Scientist: The target is a SnoaL-like domain-containing protein: MDLITTAEVEAAATRLMTAFAATNTDDYFDCFAPDATFVFHSEPDRLTSRGEYRALWQGWLEDGWRVAGCASSKAHIQIAGPTAVFSHDVKTVIDVAGTKETLHERETIIFTRTESGSVLAVHEHLSPAPASPKENS

The starting design is an 84-residue minibinder: SLGFLTPEDTATIEQLQRIIGGLRARIRELRGEADALKAMAPSAENDAAIKNLEYRMHMLDNFAEQVKQIIERIILKGLREALQ

Folding the sequences together gives this model.
């Protein structure tokens, strides 16, 4: 497989985050390979496909959930042949039925070039971020 | 109604209590659906649907707990101010 470039990873991550921040289901899930897997700290088990995650996401929407804001910082890209490791800190504002919660998280997304030449996410790992020392003042 | 709370804080608490009630009502609906599927013959489709419902109930329960903590903070703030 051809080497993935930093510019391609930056573009793929931007599409993913823009769609997520807008709660745009079709655009967001188009960023993932069909066999992508997901490990979320709020879920006891791995999600084993894009379809499984999409079904959960649709249930959240039915329950009154949406993304109200999403901010990325400290992005880092590591290239490994046709695959890249994208990691960043994420501040996400979730709205459930008119009440908001802010999440401070670390996220790793594995991107790869597919046979069609597209760059898609194949894995996402999400963990809680440690508290910032400045938060106490 | 607690006498040390302002009318504004009292109205806010009542709104938050209604939100908790709605979240818990939704959790009960999802639980009923999951229980119905658990009573059926096992299948990959039923197992996936049960997993989906249980994850949604967990998310809503965590959010309801956060709303309860907001109410507690409002009450504690009002009590501290009244004891000044």
């Amino acid at each position: 497989m051809d080497l993935i470039t930093t510019a391609e990873v930056e573009a793929a991550a931007t599409r993913l985050m823009t769609a997520f921040a807008a709660t745009n289901t079709d655009d967001y899930f188009d960023c993932f390979a069909p066999d992508a897997t997901f490990v979320f700290h709020s879920e006891p088990d791995r999600l084993t496909s894009r379809g499984e995650y999409r079904a959960l996401w649709q249930g959240w929407l039915e329950d009154g959930w949406r993304v109200a804001g999403c901010a990325s910082s400290k992005a880092h890209i590591q290239i490994a042949g046709p695959t890249a490791v994208f990691s960043h800190d994420v501040k996400t504002v979730i709205d459930v039925a008119g009440t908001k919660e802010t999440l401070h998280e670390r996220e790793t997304i594995i991107f790869t070039r597919t046979e069609s030449g597209s760059v898609l996410a194949v894995h996402e790992h999400l963990s809680p971020a440690p508290a910032s020392p400045k938060e106490n003042s | 109604s607690l006498g040390f709370l302002t009318p504004e804080d009292t109205a806010t608490i009542e709104q938050l209590q209604r939100i908790i009630g709605g979240l818990r009502a939704r959790i009960r609906e999802l639980r009923g659906e999951a229980d119905a599927l658990k009573a059926m013959a096992p299948s990959a489709e039923n197992d996936a649907a049960i997993k989906n419902l249980e994850y949604r109930m967990h998310m809503l329960d965590n959010f309801a707990e956060q709303v309860k903590q907001i109410i507690e903070r409002i009450i504690l703030k009002g009590l501290r101010e009244a004891l000044q």

How does it sit?

Colleague: All structures and outcomes here are computed, with no experimental measurement behind them. The binder leans mainly on its second helix. Its Lys51 forms a salt bridge with target Glu52, while its Arg56 pairs with target Glu62 and Asp63. Its Tyr55 rests against target Glu43, Pro44, Leu47 and Leu56, and its Met59 against target Trp60 and Trp65. Further along, its Phe63 and Gln66 meet the target's strands. From the first helix, binder Arg26 also reaches target Asp63.

Scientist: Does editing the binder's Arg56 to Asn and Phe63 to Val hurt binding?

Colleague: Yes, it hurts predicted binding, and no reliable pose emerges. Asn lacks the charge for Arg56's salt bridges, and Val offers less surface where Phe63 covers target Val96, Thr99, Lys100 and Glu101. Either loss could be responsible.

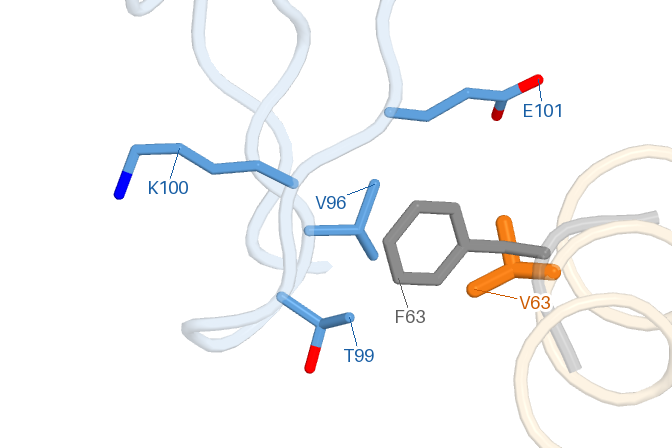
Phe63 to Val is overlaid on the earlier pose, with the old side chain gray, the new one orange, and target Val96, Thr99, Lys100 and Glu101 blue. Dashes in these pictures mark polar contacts in a single prediction; the discussion ignores those that don't recur across predictions.

Scientist: Do Arg56 to Lys and Gln66 to Tyr push affinity up or down?

Colleague: Down, in the prediction, with the pose uncertain. Lys keeps the charge but may span two acids less well than arginine's broad tip. Tyr also adds bulk where Gln66 meets target Glu101, so the cause is unresolved.

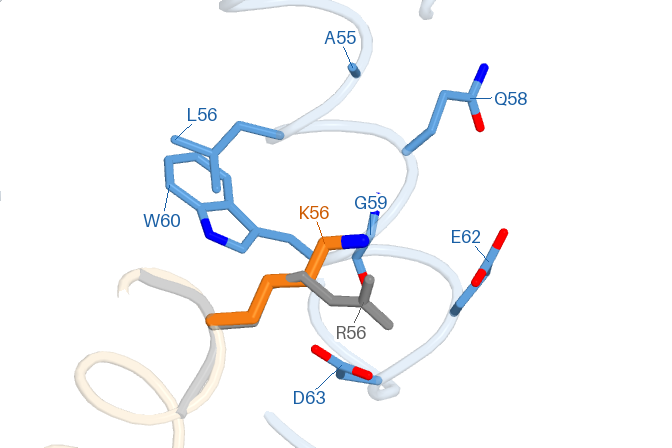
Arg56 to Lys is overlaid on the earlier pose near target Gly59, Glu62 and Asp63.

Scientist: Is the variant with Leu30 to His and Phe63 to Tyr worse than the current lead?

Colleague: Yes, it is predicted to be worse, and cannot be placed with confidence. Binder Leu30 only grazes target Asp63, while Phe63 lies against the target's strands. Both edits add polarity where a nonpolar side chain may fit better.

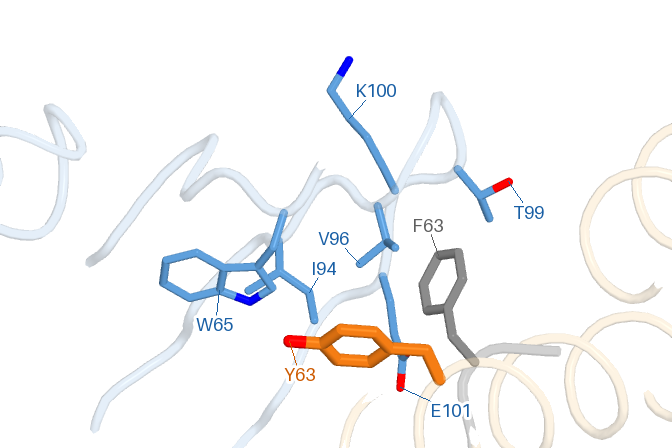
Phe63 to Tyr is shown with target Trp65, Ile94, Val96 and Thr99.

Scientist: Would Arg26 to Val alone bind weaker or stronger?

Colleague: Weaker, most likely, going by the prediction. There is no dependable pose, but short, neutral Val cannot keep the salt bridge to target Asp63, which suggests that pairing matters.

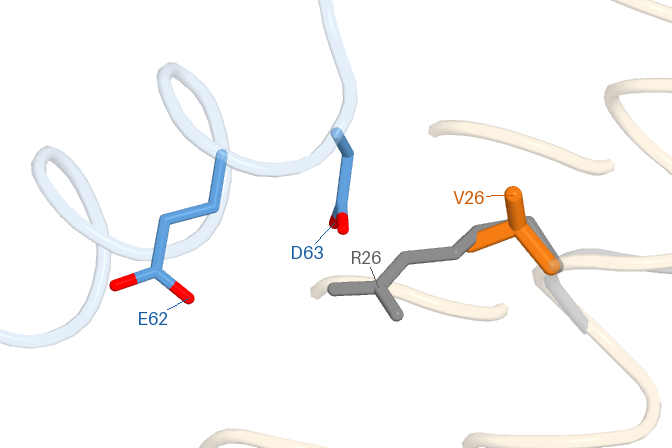
Arg26 to Val is overlaid on the earlier pose beside target Glu62 and Asp63.

Scientist: Do Tyr55 to Arg and Arg56 to Phe hurt binding?

Colleague: Yes, modelled binding suffers and the placement is unclear. One edit removes a ring that packs broadly and hydrogen-bonds to the backbone of target Asp45. The other leaves target Glu62 and Asp63 facing an uncharged ring. Both plausibly cost something.

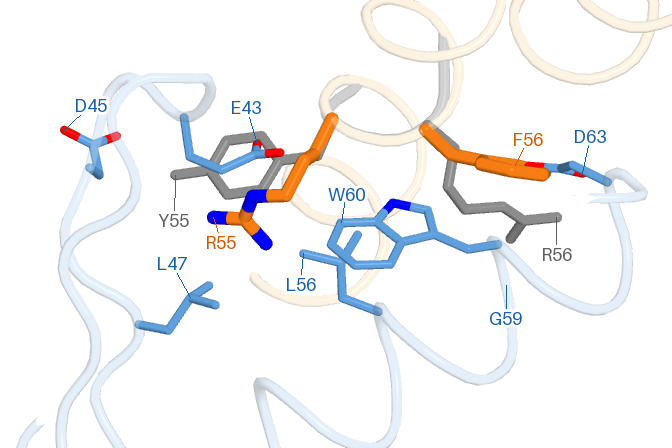
Tyr55 to Arg and Arg56 to Phe are overlaid on the earlier pose near target Glu43, Asp45, Leu47 and Asp63.

Scientist: Which way do Asn52 to Asp and Arg56 to Lys move affinity?

Colleague: Down, as computed, again without a settled pose. Binder Asn52 hydrogen-bonds to the backbone of target Ala55. Asp loses the amide donor and brings negative charge to an acidic surface, though the Lys could equally be at fault.

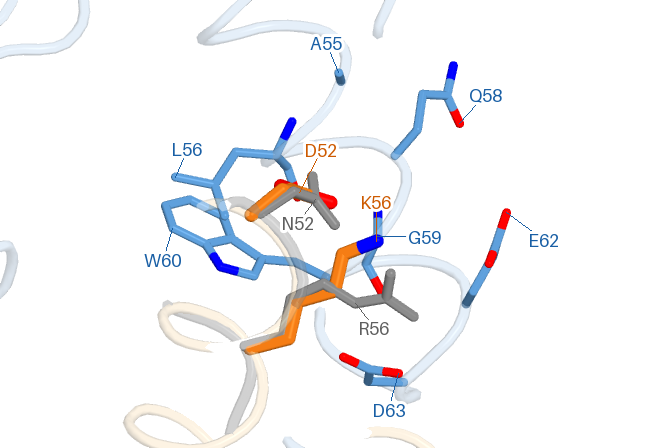
Asn52 to Asp and Arg56 to Lys are overlaid on the earlier pose near target Ala55, Glu62 and Asp63.

Scientist: Is the Lys51 to Arg variant worse than the current lead?

Colleague: Yes, its predicted binding is worse. Lys51 engages both target Glu52 and the backbone of target Arg46. Arg keeps the charge, so shape may matter, but no trustworthy pose shows how.

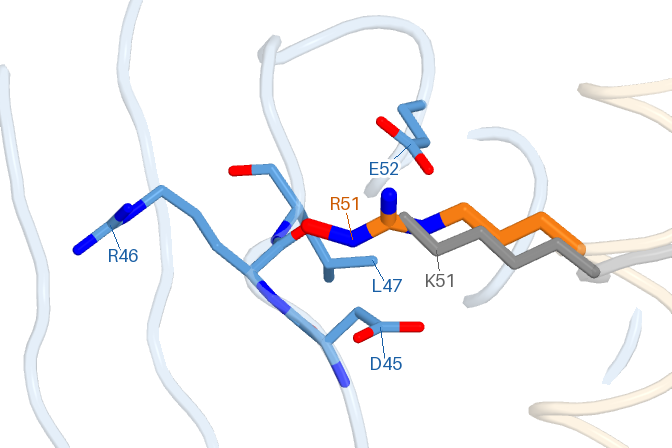
Lys51 to Arg is shown with target Asp45, Arg46, Leu47 and Glu52.

Scientist: Would Met59 to Phe with Gln66 to Arg bind weaker or stronger?

Colleague: Far stronger, by prediction, and this variant replaces the start as the current lead. Like Met, Phe59 sits against target Trp60 and Trp65, where a rigid aromatic ring may fit better. Arg66 keeps the contact with target Glu101 and adds a salt bridge. Neither edit can take sole credit.

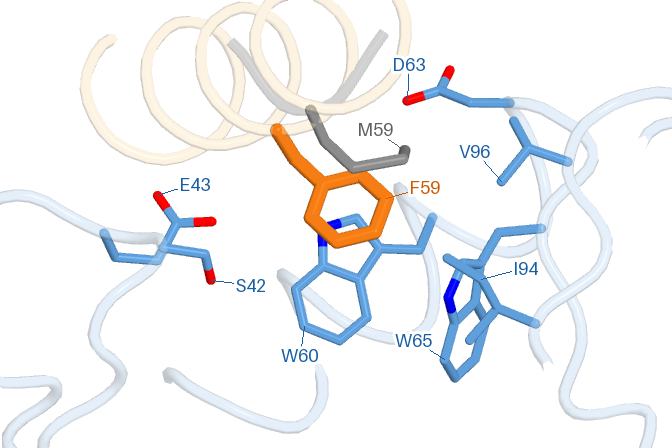
Met59 to Phe is shown with target Ser42, Trp60, Trp65 and Val96.

Scientist: Do Leu16 to Val and Asn52 to Phe hurt that design?

Colleague: Yes, predicted binding drops sharply. Binder position 16 has no lasting target contact either way. Phe52 trades the backbone hydrogen bond for packing against target Glu52 and Ala55. That may be a poor exchange, or Val may unsettle the first helix.

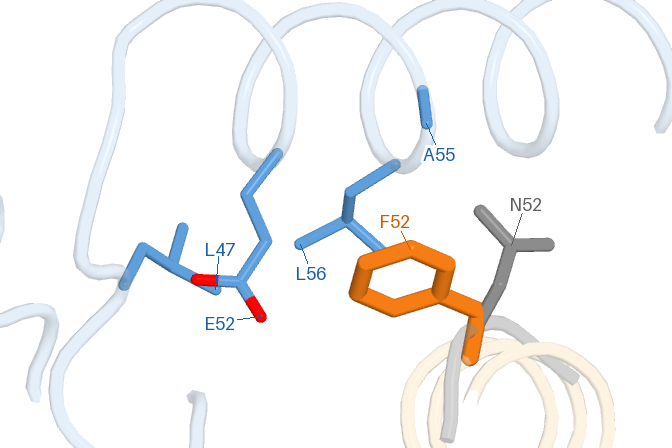
Asn52 to Phe is shown with target Leu47, Glu52, Ala55 and Leu56.

Scientist: Do Ile19 to Met and Arg66 to Gln send affinity up or down?

Colleague: Down, in the model. Met19 keeps Ile's contact with target Thr99 and also reaches Glu101. Gln66 leaves that glutamate for target Leu103, and binder Phe63 loses touch with target Thr99. The losses may together outweigh the gains.

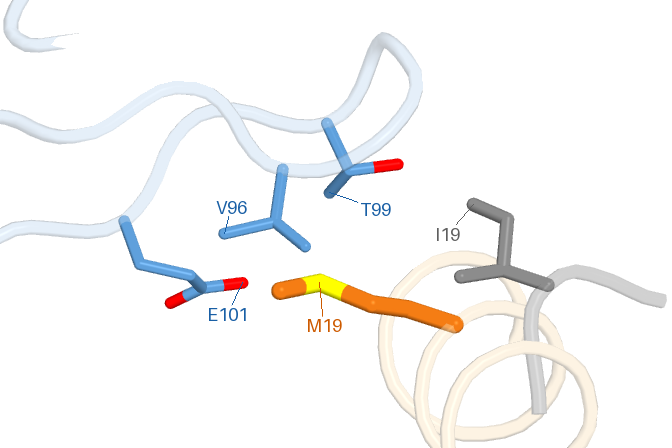
Ile19 to Met is shown with target Val96, Thr99 and Glu101.

Scientist: Is Ile19 to Arg with Arg66 to His worse than the current lead?

Colleague: No, it is predicted to be about equivalent, and the edits are not kept. Arg19 still touches target Thr99, adding contact with Gly98 and a hydrogen bond to the Ala97 backbone. His66 stays against target Glu101 without the salt bridge. The changes may offset each other.

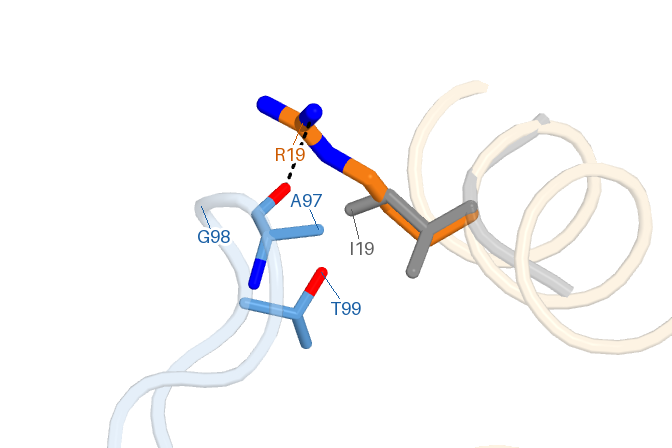
Ile19 to Arg is shown with target Ala97, Gly98 and Thr99.

Scientist: Would Tyr55 to Asn with Phe59 to Arg bind weaker or stronger?

Colleague: Far weaker is the expectation, with no convincing pose. Asn is too small to cover the tyrosine's patch, and Arg puts a charge where Phe meets the target's tryptophans. Losing both rings probably strips out much of the central packing.

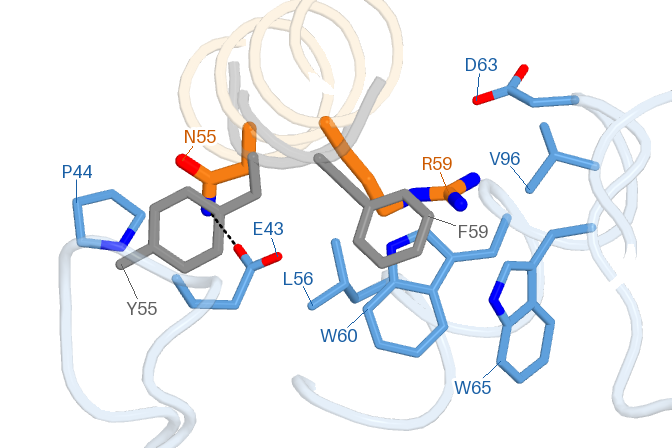
Tyr55 to Asn and Phe59 to Arg are shown with target Pro44, Leu56, Trp60 and Trp65.

Scientist: Do Arg56 to Lys and Leu60 to Tyr hurt binding?

Colleague: Yes, badly, according to the prediction, and the pose is uncertain. Tyr may crowd target Asp63, which Leu60 rests against. Every variant replacing binder Arg56 fares worse, which points to its salt bridges, although it is never changed alone.

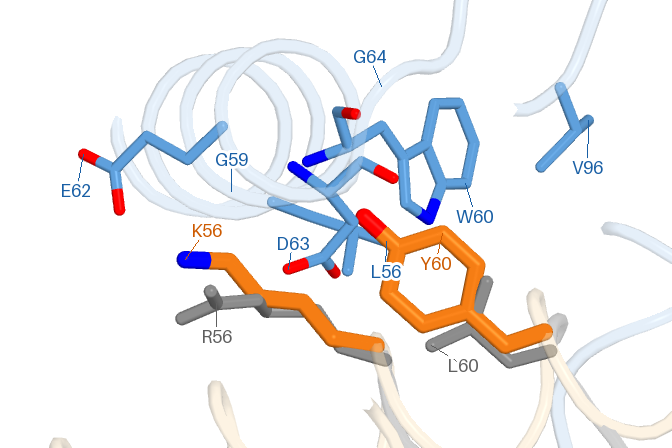
Arg56 to Lys and Leu60 to Tyr are overlaid on the earlier pose near target Gly59, Glu62 and Asp63.

Scientist: Does Ile70 to His push affinity up or down?

Colleague: Up, as modelled, so it joins the current lead. Ile70 has no consistent target contact, whereas His70 hydrogen-bonds to target Glu101. Binder Arg66 gives up its salt bridge there and settles against target Leu103. The new polar contact seems useful, and that bridge dispensable.

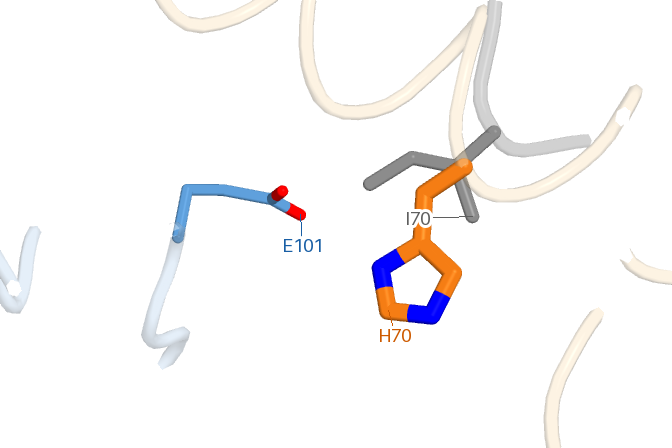
Ile70 to His is shown with target Glu101.

Scientist: Is the Leu30 to Val variant worse than the current lead?

Colleague: Yes, it is predicted to be far worse. A glancing contact with target Asp63 goes, while binder Asn52 and His70 actually gain packing, so the contacts don't explain the drop. Val is less suited to helices and might disturb the binder's own fold.

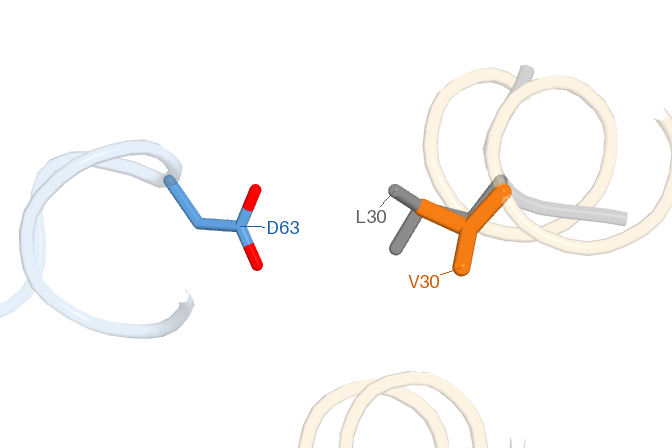
Leu30 to Val is shown with target Asp63.

Scientist: Would Ile19 to Asp with Arg66 to Leu bind weaker or stronger?

Colleague: Stronger, the prediction says, and both edits are kept. Asp19 adds a hydrogen bond to the existing contact with target Thr99. Leu66 drops Arg's hydrogen bond to the backbone of target Thr102 but lies against both Glu101 and Leu103. Binder Leu23 and His70 gain packing on target Val96 and Glu101 respectively, while binder Lys51 loses packing on target Glu52 but keeps its salt bridge. A closer fit along the strands may explain the pair's gain.

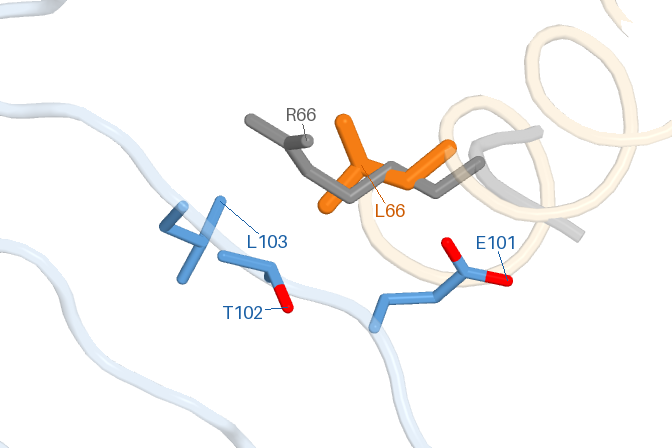
Arg66 to Leu is shown with target Glu101, Thr102 and Leu103.

Scientist: Which design comes out best overall?

Colleague: That one, which differs from the start by Ile19 to Asp, Met59 to Phe, Gln66 to Leu and Ile70 to His. It is predicted to bind far better, with a confidently modelled interface. Its sequence is: SLGFLTPEDTATIEQLQRDIGGLRARIRELRGEADALKAMAPSAENDAAIKNLEYRMHFLDNFAELVKQHIERIILKGLREALQ

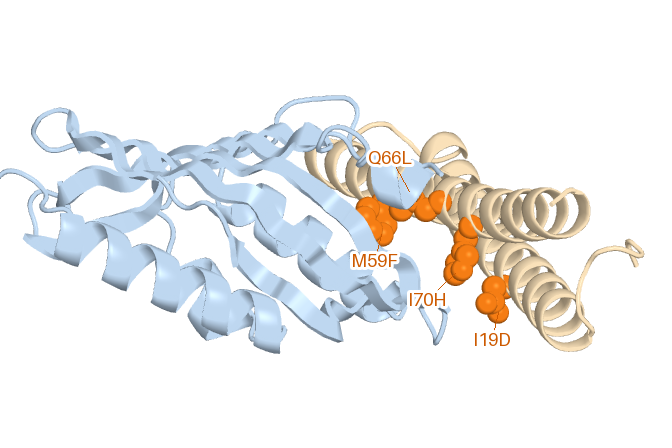
The final complex has the target in pale blue and the binder in pale orange, with side chains that differ from the start as orange spheres.

Scientist: So what does this target want from a binder?

Colleague: The predictions favor an aromatic center on the second helix: Tyr55 by target Pro44 and Leu47, Phe59 against target Trp60 and Trp65, and Phe63 over target Ile94 and Val96. Around it they favor positive charges facing the target's acids, namely binder Arg26, Lys51 and Arg56, plus binder Asn52 for a backbone hydrogen bond. Along the strands, they favor binder His70 bonding to target Glu101, and binder Asp19 and Leu66 as a pair.

They disfavor shrinking the central rings or making them more polar, removing those positive charges, and treating Lys and Arg as interchangeable. They also favor keeping binder Leu30, however little it touches the target. The evidence is most direct at binder positions 26, 30, 51 and 70, each edited alone; elsewhere it rests on paired edits.